Mutating a minibinder against a bacterial UPF0033 domain-containing protein

The starting design is an 89-residue minibinder that sets three strands and their neighbouring loops against a mostly helical face of its target, a bacterial UPF0033 domain-containing protein.

Target sequence: MSEFNQELDATGLNCPLPILRCKKAMNGMEVGEVIKVIATDPGAVKDFEAYCNQTGHELLSSGEEDGKFAFLIKKN

Starting design: QTYSGTITPDQDSPNTAWAVVTFDDGEVRRFIFDRLSDHDIRVIQLGNQDYTVEAEADFDDRENEVEIELDITNPNGREYEFELEARRQ

In silico complex, binder last:
């Protein structure tokens, strides 16, 4: 279940940089499109939850993948 | 009581900035600010979302400056006021 329109490599980045990069990438996306974000900062889990909750974007999934954190976010 | 601090502008997004706020009990919280209009901003609280946060911005486009007032209430009901300042680039 890895349906996404864009992918963002945010590995090696610490708060708030994964959020800022995702936000920039999403500015170029259409409403309804999905971005997959890969991060290594464990703080990114709560950060993406907070970001989506406060902006109205939908956090479709959040989990670990190959020792990294992976998120699927739908732009609303 | 009013505390002061600084805002870091995002190099890639001219309407975006962020701040690291350290509270008097040692808590550290991070915020993202988006300029929505000439006088409106959105504040995004990263990490835990247990604080009540309200922000107001005073943009000085002539001097390319912004001041943001954060009004924060923690889960114990304690209130803080921060004045954050940066020059826009």
């Amino acid at each position: 279940m890895s349906e996404f329109n864009q992918e963002l490599d945010a590995t090696g980045l610490n708060c708030p940089l994964p959020i800022l990069r995702c936000k920039k990438a999403m500015n170029g996306m259409e409403v309804g499109e999905v971005i997959k974000v890969i991060a290594t900062d464990p703080g990114a889990v709560k950060d993406f939850e907070a970001y989506c909750n406060q902006t109205g974007h939908e956090l479709l999934s959040s989990g670990e993948e190959d020792g990294k954190f992976a998120f699927l976010i739908k732009k609303n | 009581q009013t505390y002061s601090g600084t805002i870091t502008p995002d190099q890639d997004s001219p309407n975006t900035a962020w701040a690291v706020v350290t509270f008097d009990d040692g808590e550290v919280r991070r915020f993202i600010f988006d300029r929505l209009s000439d006088h409106d901003i959105r504040v995004i609280q990263l990490g835990n979302q247990d604080y009540t946060v309200e922000a107001e911005a005073d943009f000085d486009d002539r001097e390319n400056e912004v001041e943001i007032e954060l009004d924060i209430t923690n889960p114990n009901g304690r209130e803080y006021e921060f004045e954050l300042e940066a020059r826009r680039q």

The binder's Trp18, Ile32 and Leu46 cover a nonpolar patch formed by the target's Pro16, Ile19 and Leu20. Polar contacts reach the target's Lys23 and Lys24, and the stretch from Lys46 to Gln54. None of these binders has been made or assayed, so all structures and outcomes are predictions. Below, mutated residues are always the binder's, and the partners they touch are the target's.

Trial 1. I32H replaces a strand 3 residue resting on the target's Ile19 and Leu20. Q45M changes a residue whose backbone bonds to Gln54, and N48S a loop residue hydrogen-bonded to Lys46. The variant's predicted engagement with the target fades sharply, and the starting design stays. No reliable bound arrangement emerges. A polar histidine may suit the nonpolar patch poorly, though any of the mutations could contribute.

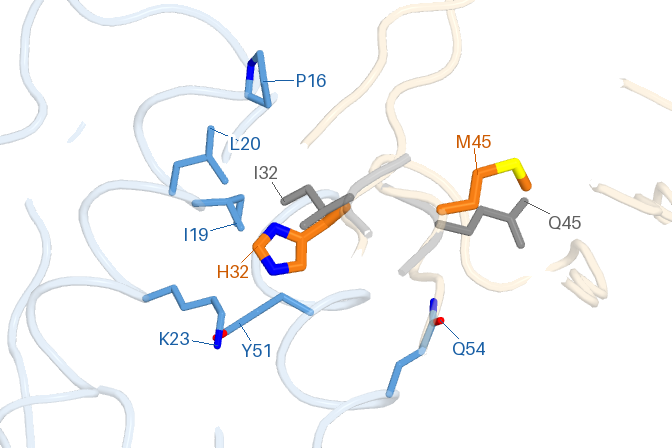
I32H and Q45M near the target's Ile19, Leu20 and Gln54, with old side chains gray, new ones orange and target residues blue. Throughout, dashed lines are the polar contacts of just the one model drawn; the description keeps to bonds found in a majority of the models.

Trial 2. D12E alters the loop salt bridge to the target's Lys24, and I32E the contact with Ile19 and Leu20. On strand 4, R42I replaces a residue grazing Lys23 and Thr55, and I44V one lying against Tyr51 and Thr55. In this binder, the set greatly reduces modelled binding and is dropped. The variant cannot be placed with confidence. Burying a carboxylate against hydrocarbon side chains is one plausible cost.

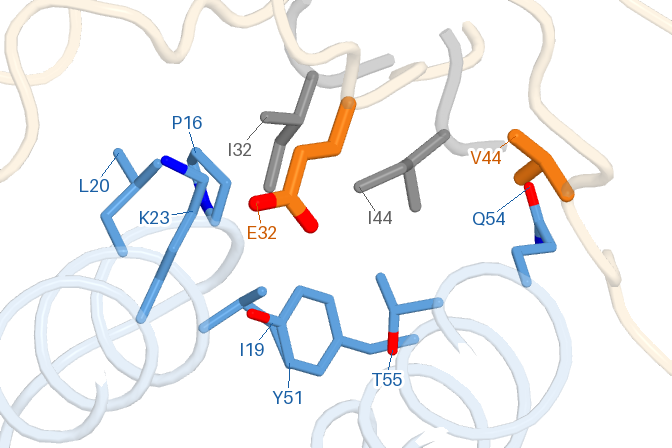
I44V and I32E, laid onto the earlier design's pose, near the target's Ile19, Leu20, Tyr51 and Thr55.

Trial 3. T8N and L36E change strand residues with no lasting target contact. N48D alters the partner of the target's Lys46, and Q49N shortens a loop residue that meets Ala50 and hydrogen-bonds to Asn53 and Gln54. Computed affinity turns out about unchanged, and the starting design is kept. Asp48 forms a salt bridge with Lys46, while Asn49 only brushes Ala50 and Gln54. The gain may offset the lost hydrogen bonds, or neither may matter much.

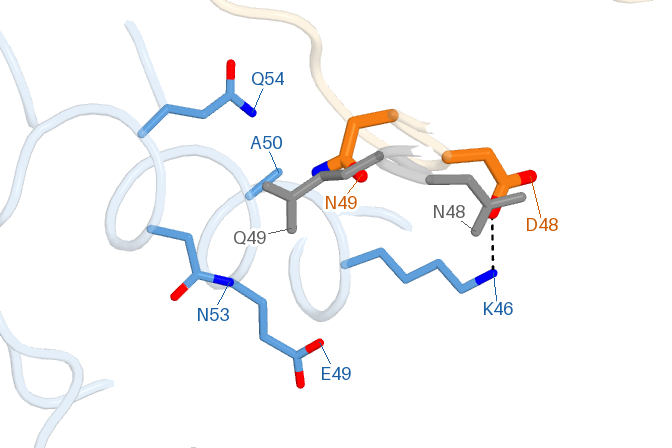
Q49N and N48D beside the target's Lys46, Ala50, Asn53 and Gln54.

Trial 4. V43D changes a strand 4 residue that skims the target's Gln54. G47E and N48E replace the glycine whose backbone bonds to Asp47 and the asparagine that reaches Lys46. Predicted affinity stands far below that of the running best. The binding geometry is uncertain, but the added acids may be repelled by the target's Asp47 and Glu49, and the loop may need glycine's flexibility.

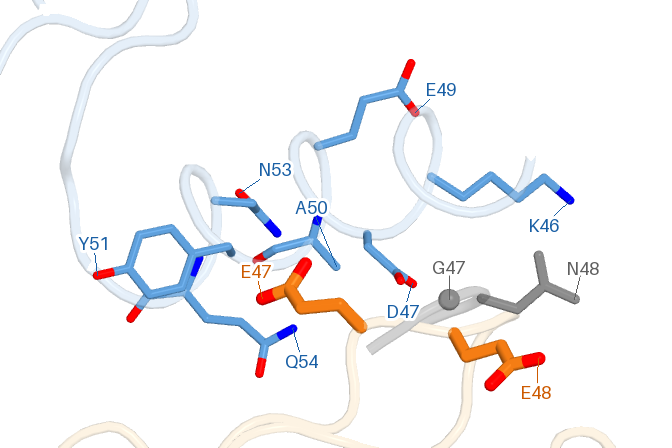
G47E and N48E, superimposed on the earlier design's pose, near the target's Lys46, Asp47 and Glu49.

Trial 5. D12W replaces the acid paired with the target's Lys24, I32L reshapes the side chain over Ile19 and Leu20, and G47N changes the backbone partner of Asp47. As modelled, this variant may well bind less tightly than the running best. Trp12 spreads over Leu17, Leu20, Arg21 and Lys24, Leu32 adds Pro16, and the binder's Asp10 settles against Leu20. Asn47, however, only grazes Lys46 and Asp47. The lost backbone bond may outweigh the added packing.

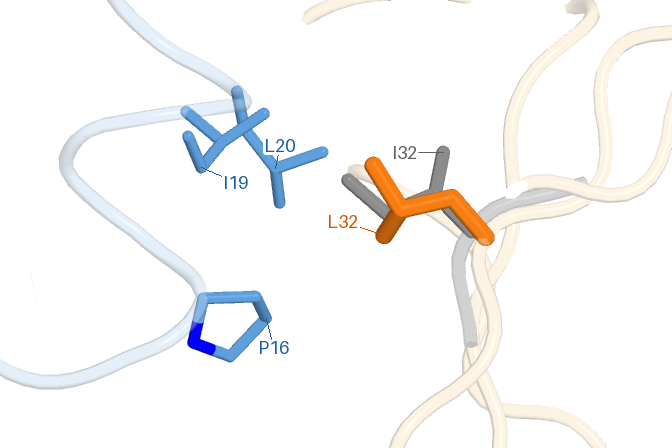
I32L beside the target's Pro16, Ile19 and Leu20.

Trial 6. D10P changes a loop residue skimming the target's Leu20, and W18F shrinks the strand 2 ring on Pro16 and Leu20. L46I alters the loop contact with Pro16, Ile19 and Asp47, while Q49R replaces the partner of Asn53 and Gln54. The mutant is expected to bind far less avidly than the running best. Pro10 meets Leu20, but Phe18 shifts to Cys15 and Pro16, and the binder's Arg30 loses Cys15. Ile46 makes only glancing contacts, and Arg49 touches Ala50 and Gln54 without hydrogen bonds. Poorer coverage of the nonpolar patch is a likely cause.

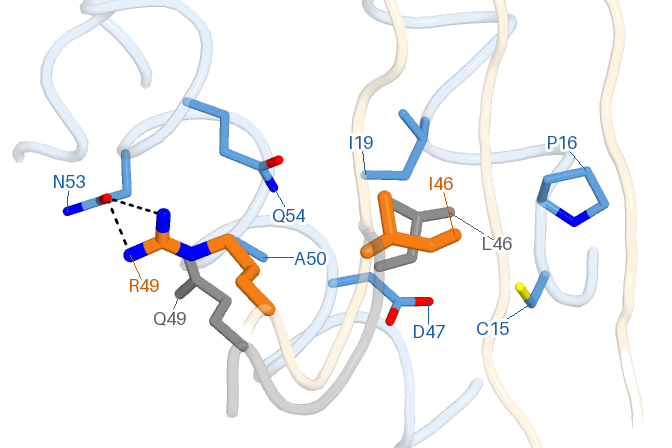
L46I and Q49R near the target's Pro16, Ile19, Asp47, Ala50 and Gln54.

Trial 7. S13D and D25S change loop residues without steady partners. R30H replaces a strand 3 residue lying on the target's Cys15, and V43I enlarges one skimming Gln54. In this binder, the set boosts predicted binding, and all four mutations carry forward. Asp13 forms a salt bridge with Lys23, while His30 fits against Cys15 and Pro16 and hydrogen-bonds to the Cys15 backbone. The binder's Leu46 also reaches Cys15. The new charge pair and compact ring probably help, though neither is tested alone.

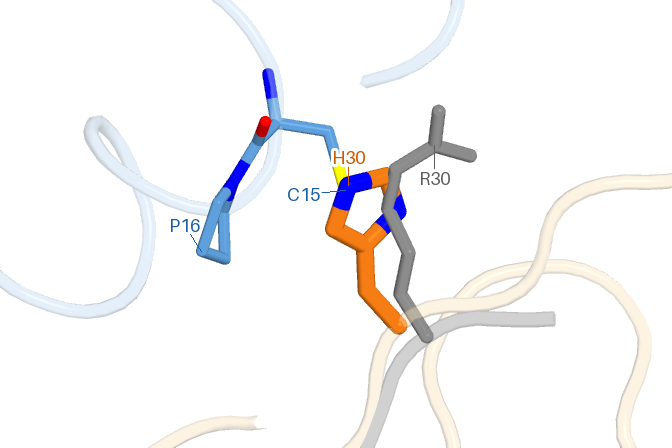
R30H beside the target's Cys15 and Pro16.

Trial 8. I7V and A57V alter residues on strands 1 and 5 that make no regular target contact, and D12N neutralizes the acid paired with the target's Lys24. Computed affinity turns out higher, and these mutations join the running best. Asn12 now only brushes Lys24. The binder's Asp34 adds packing against Lys23, while its Leu46 leaves Cys15. These contacts do not readily explain the gain.

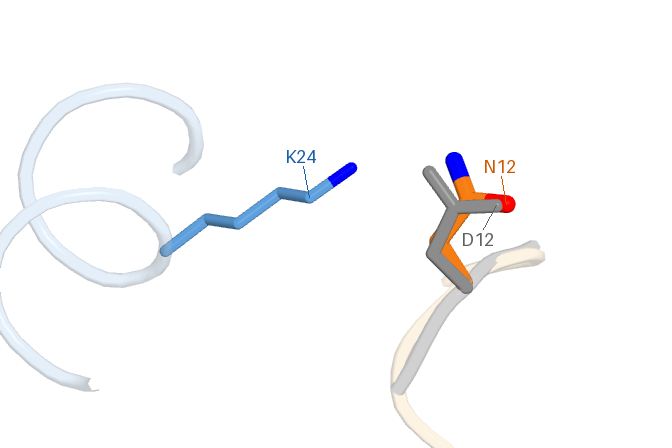
D12N beside the target's Lys24.

Trial 9. I32V trims the side chain on the target's Ile19 and Leu20. L46Q makes the partner of Pro16, Ile19 and Asp47 polar, and Q49K replaces the amide bonded to Asn53 and Gln54. Predicted affinity stands far below that of the running best. No dependable pose results. Less hydrocarbon at both positions flanking the target's Ile19 could weaken the centre of the interface.

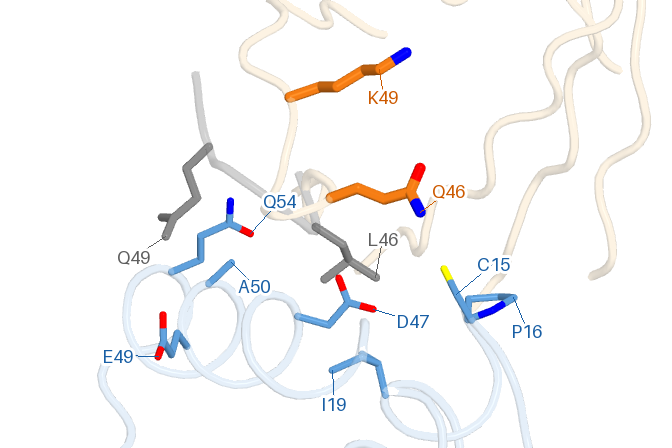
L46Q and Q49K near the target's Pro16, Ile19, Asp47 and Gln54.

Trial 10. T16I and D34Q replace strand residues that hold the target's Lys23 by a hydrogen bond and a salt bridge. H30L changes the ring on Cys15 and Pro16, and I32W enlarges the residue over Ile19 and Leu20. By prediction, the variant may well bind much less tightly than the running best. Its placement is unresolved. Lys23 would lose two polar partners, and tryptophan may crowd the patch.

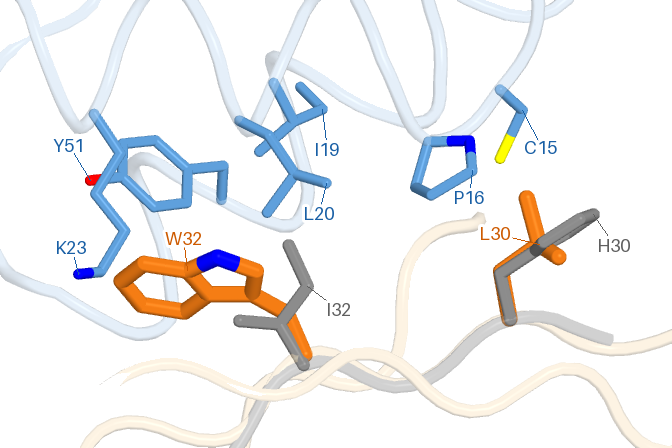
H30L and I32W, laid onto the earlier design's pose, near the target's Cys15, Pro16, Ile19 and Leu20.

Trial 11. T16W, H30W and L46W put tryptophan in place of the threonine bonded to the target's Lys23, the histidine on Cys15 and Pro16, and the leucine on Pro16, Ile19 and Asp47. The mutant is expected to bind far less avidly than the running best. Trp16 lies on Lys23 and Lys24, Trp30 on Pro16 and Ile19, and Trp46 on Cys15 alone. In the binder, Asp13 loses its salt bridge, Trp18 leaves Pro16, and Ile32 trades Ile19 for Lys23. The bulky rings appear to displace existing contacts.

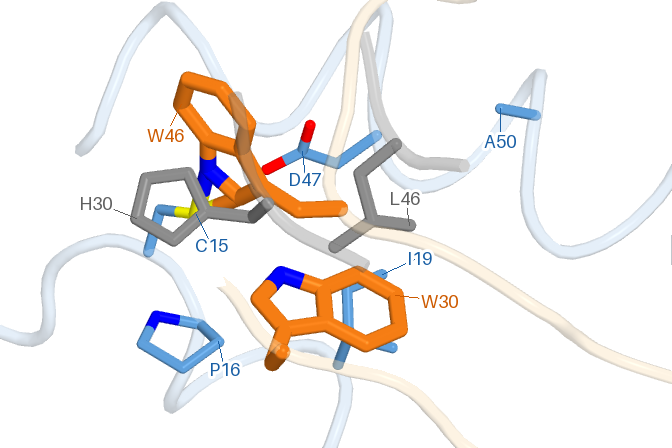
L46W and H30W near the target's Cys15, Pro16, Ile19 and Asp47.

Trial 12. W18F shrinks the ring on the target's Pro16 and Leu20, H30R restores arginine where histidine meets Cys15 and Pro16, and N48Q lengthens the partner of Lys46. The variant's modelled engagement fades, so the running best stays. Phe18 again exchanges Leu20 for Cys15, Arg30 and Gln48 scarcely reach Cys15 and Lys46, and the binder's Leu46 loses Pro16. Looser packing across the patch may be responsible.

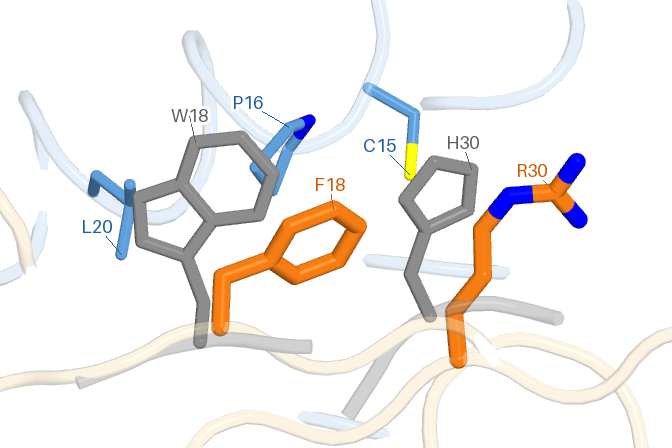
W18F and H30R beside the target's Cys15, Pro16 and Leu20.

Trial 13. W18M removes the ring on the target's Pro16 and Leu20, and D34Q the charge paired with Lys23. R42N shortens a residue now resting on Thr55, and G47L adds bulk at the backbone bond to Asp47. In this binder, the set sharply reduces predicted binding. No trustworthy complex emerges, perhaps because several parts of the interface are disturbed together.

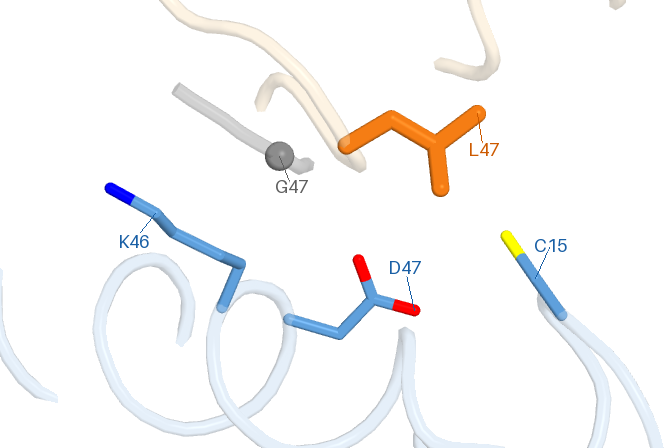
G47L near the target's Cys15, Lys46 and Asp47.

Trial 14. D10P changes the residue grazing the target's Leu20, and I32A cuts back the one on Ile19 and Leu20. Q45R alters the backbone partner of Gln54, and L46P replaces the leucine on Pro16, Ile19 and Asp47. Computed affinity turns out far lower than for the running best, with no convincing pose. Alanine may leave a cavity, and proline may distort the loop.

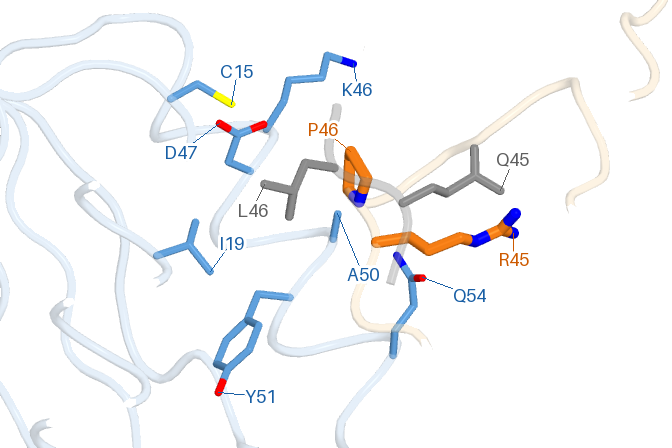
L46P and Q45R, superimposed on the earlier design's pose, near the target's Ile19, Asp47 and Gln54.

Trial 15. H30R replaces the ring on the target's Cys15 and Pro16. N48Q and Q49K alter the loop's hydrogen bonding to Lys46, Asn53 and Gln54. Predicted affinity stands below that of the running best. Arg30 keeps only Cys15, Gln48 skims Lys46, and Lys49 leans on Gln54 without a hydrogen bond. The longer side chains seem to fit these close contacts less well.

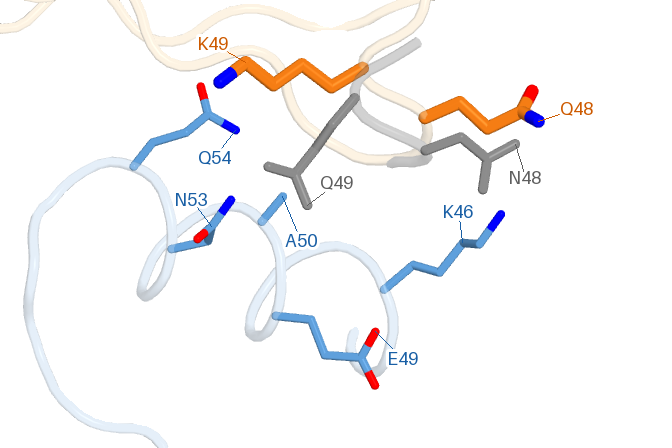
Q49K and N48Q beside the target's Lys46, Asn53 and Gln54.

Trial 16. T16W replaces the threonine bonded to the target's Lys23, and I43L a residue at the fringe of Gln54. L46Y puts a ring where leucine meets Pro16, Ile19 and Asp47. As modelled, the variant may well bind much less tightly than the running best. Its position on the target is uncertain. Excess bulk at positions 16 and 46 would agree with trial 11.

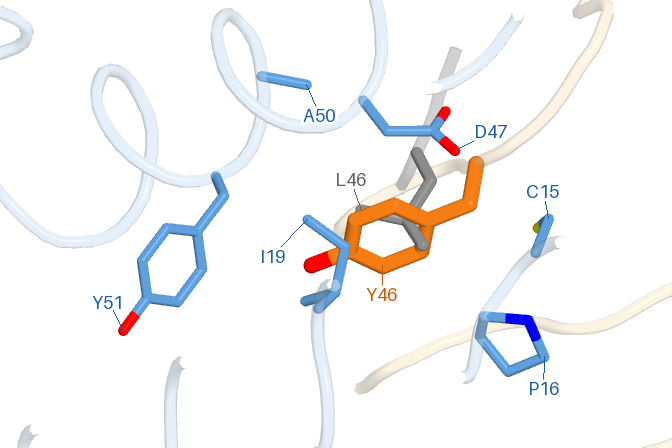
L46Y near the target's Pro16, Ile19, Asp47 and Tyr51.

The best design overall comes from trial 8 and is predicted to bind far better than the start, with a confidently modelled interface. It carries I7V, D12N, S13D, D25S, R30H, V43I and A57V.

Final design: QTYSGTVTPDQNDPNTAWAVVTFDSGEVRHFIFDRLSDHDIRIIQLGNQDYTVEAEVDFDDRENEVEIELDITNPNGREYEFELEARRQ

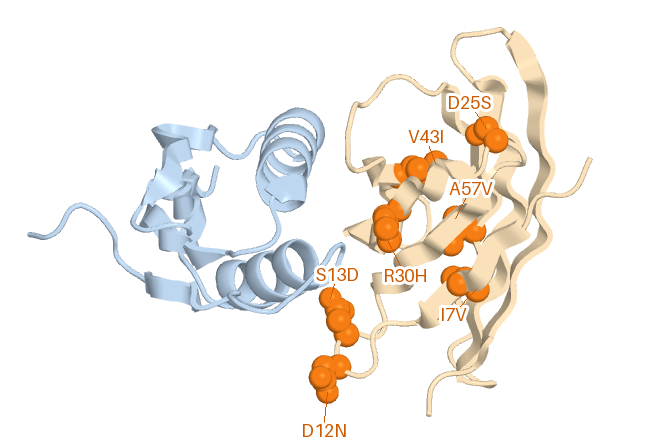
The whole final complex, with the target pale blue, the binder pale orange and side chains that differ from the start as orange spheres.

Because every trial combines mutations, preferences at single positions are inferences. The predictions favor a closely fitted nonpolar centre, with the binder's Trp18, Ile32 and Leu46 over the target's Pro16, Ile19 and Leu20, and a compact histidine at binder position 30 against Cys15 and Pro16. They also favor surrounding the target's Lys23 with acids at binder positions 13 and 34 and a small hydroxyl side chain at 16. A salt bridge to the target's Lys24 appears dispensable.

Along the rest of the site, the favored binder rests Arg42 on the target's Thr55 and Ile44 on its Tyr51 and Gln54. It keeps backbone bonds from Gln45 and Gly47, and polar side chains at 48 and 49 facing the target's Lys46, Asn53 and Gln54. The predictions disfavor variants with polar, smaller or bulkier residues at binder positions 32 and 46, a smaller residue at 18, or a side chain at 47. Even exchanges between leucine and isoleucine at the centre appear only in variants predicted to bind less well.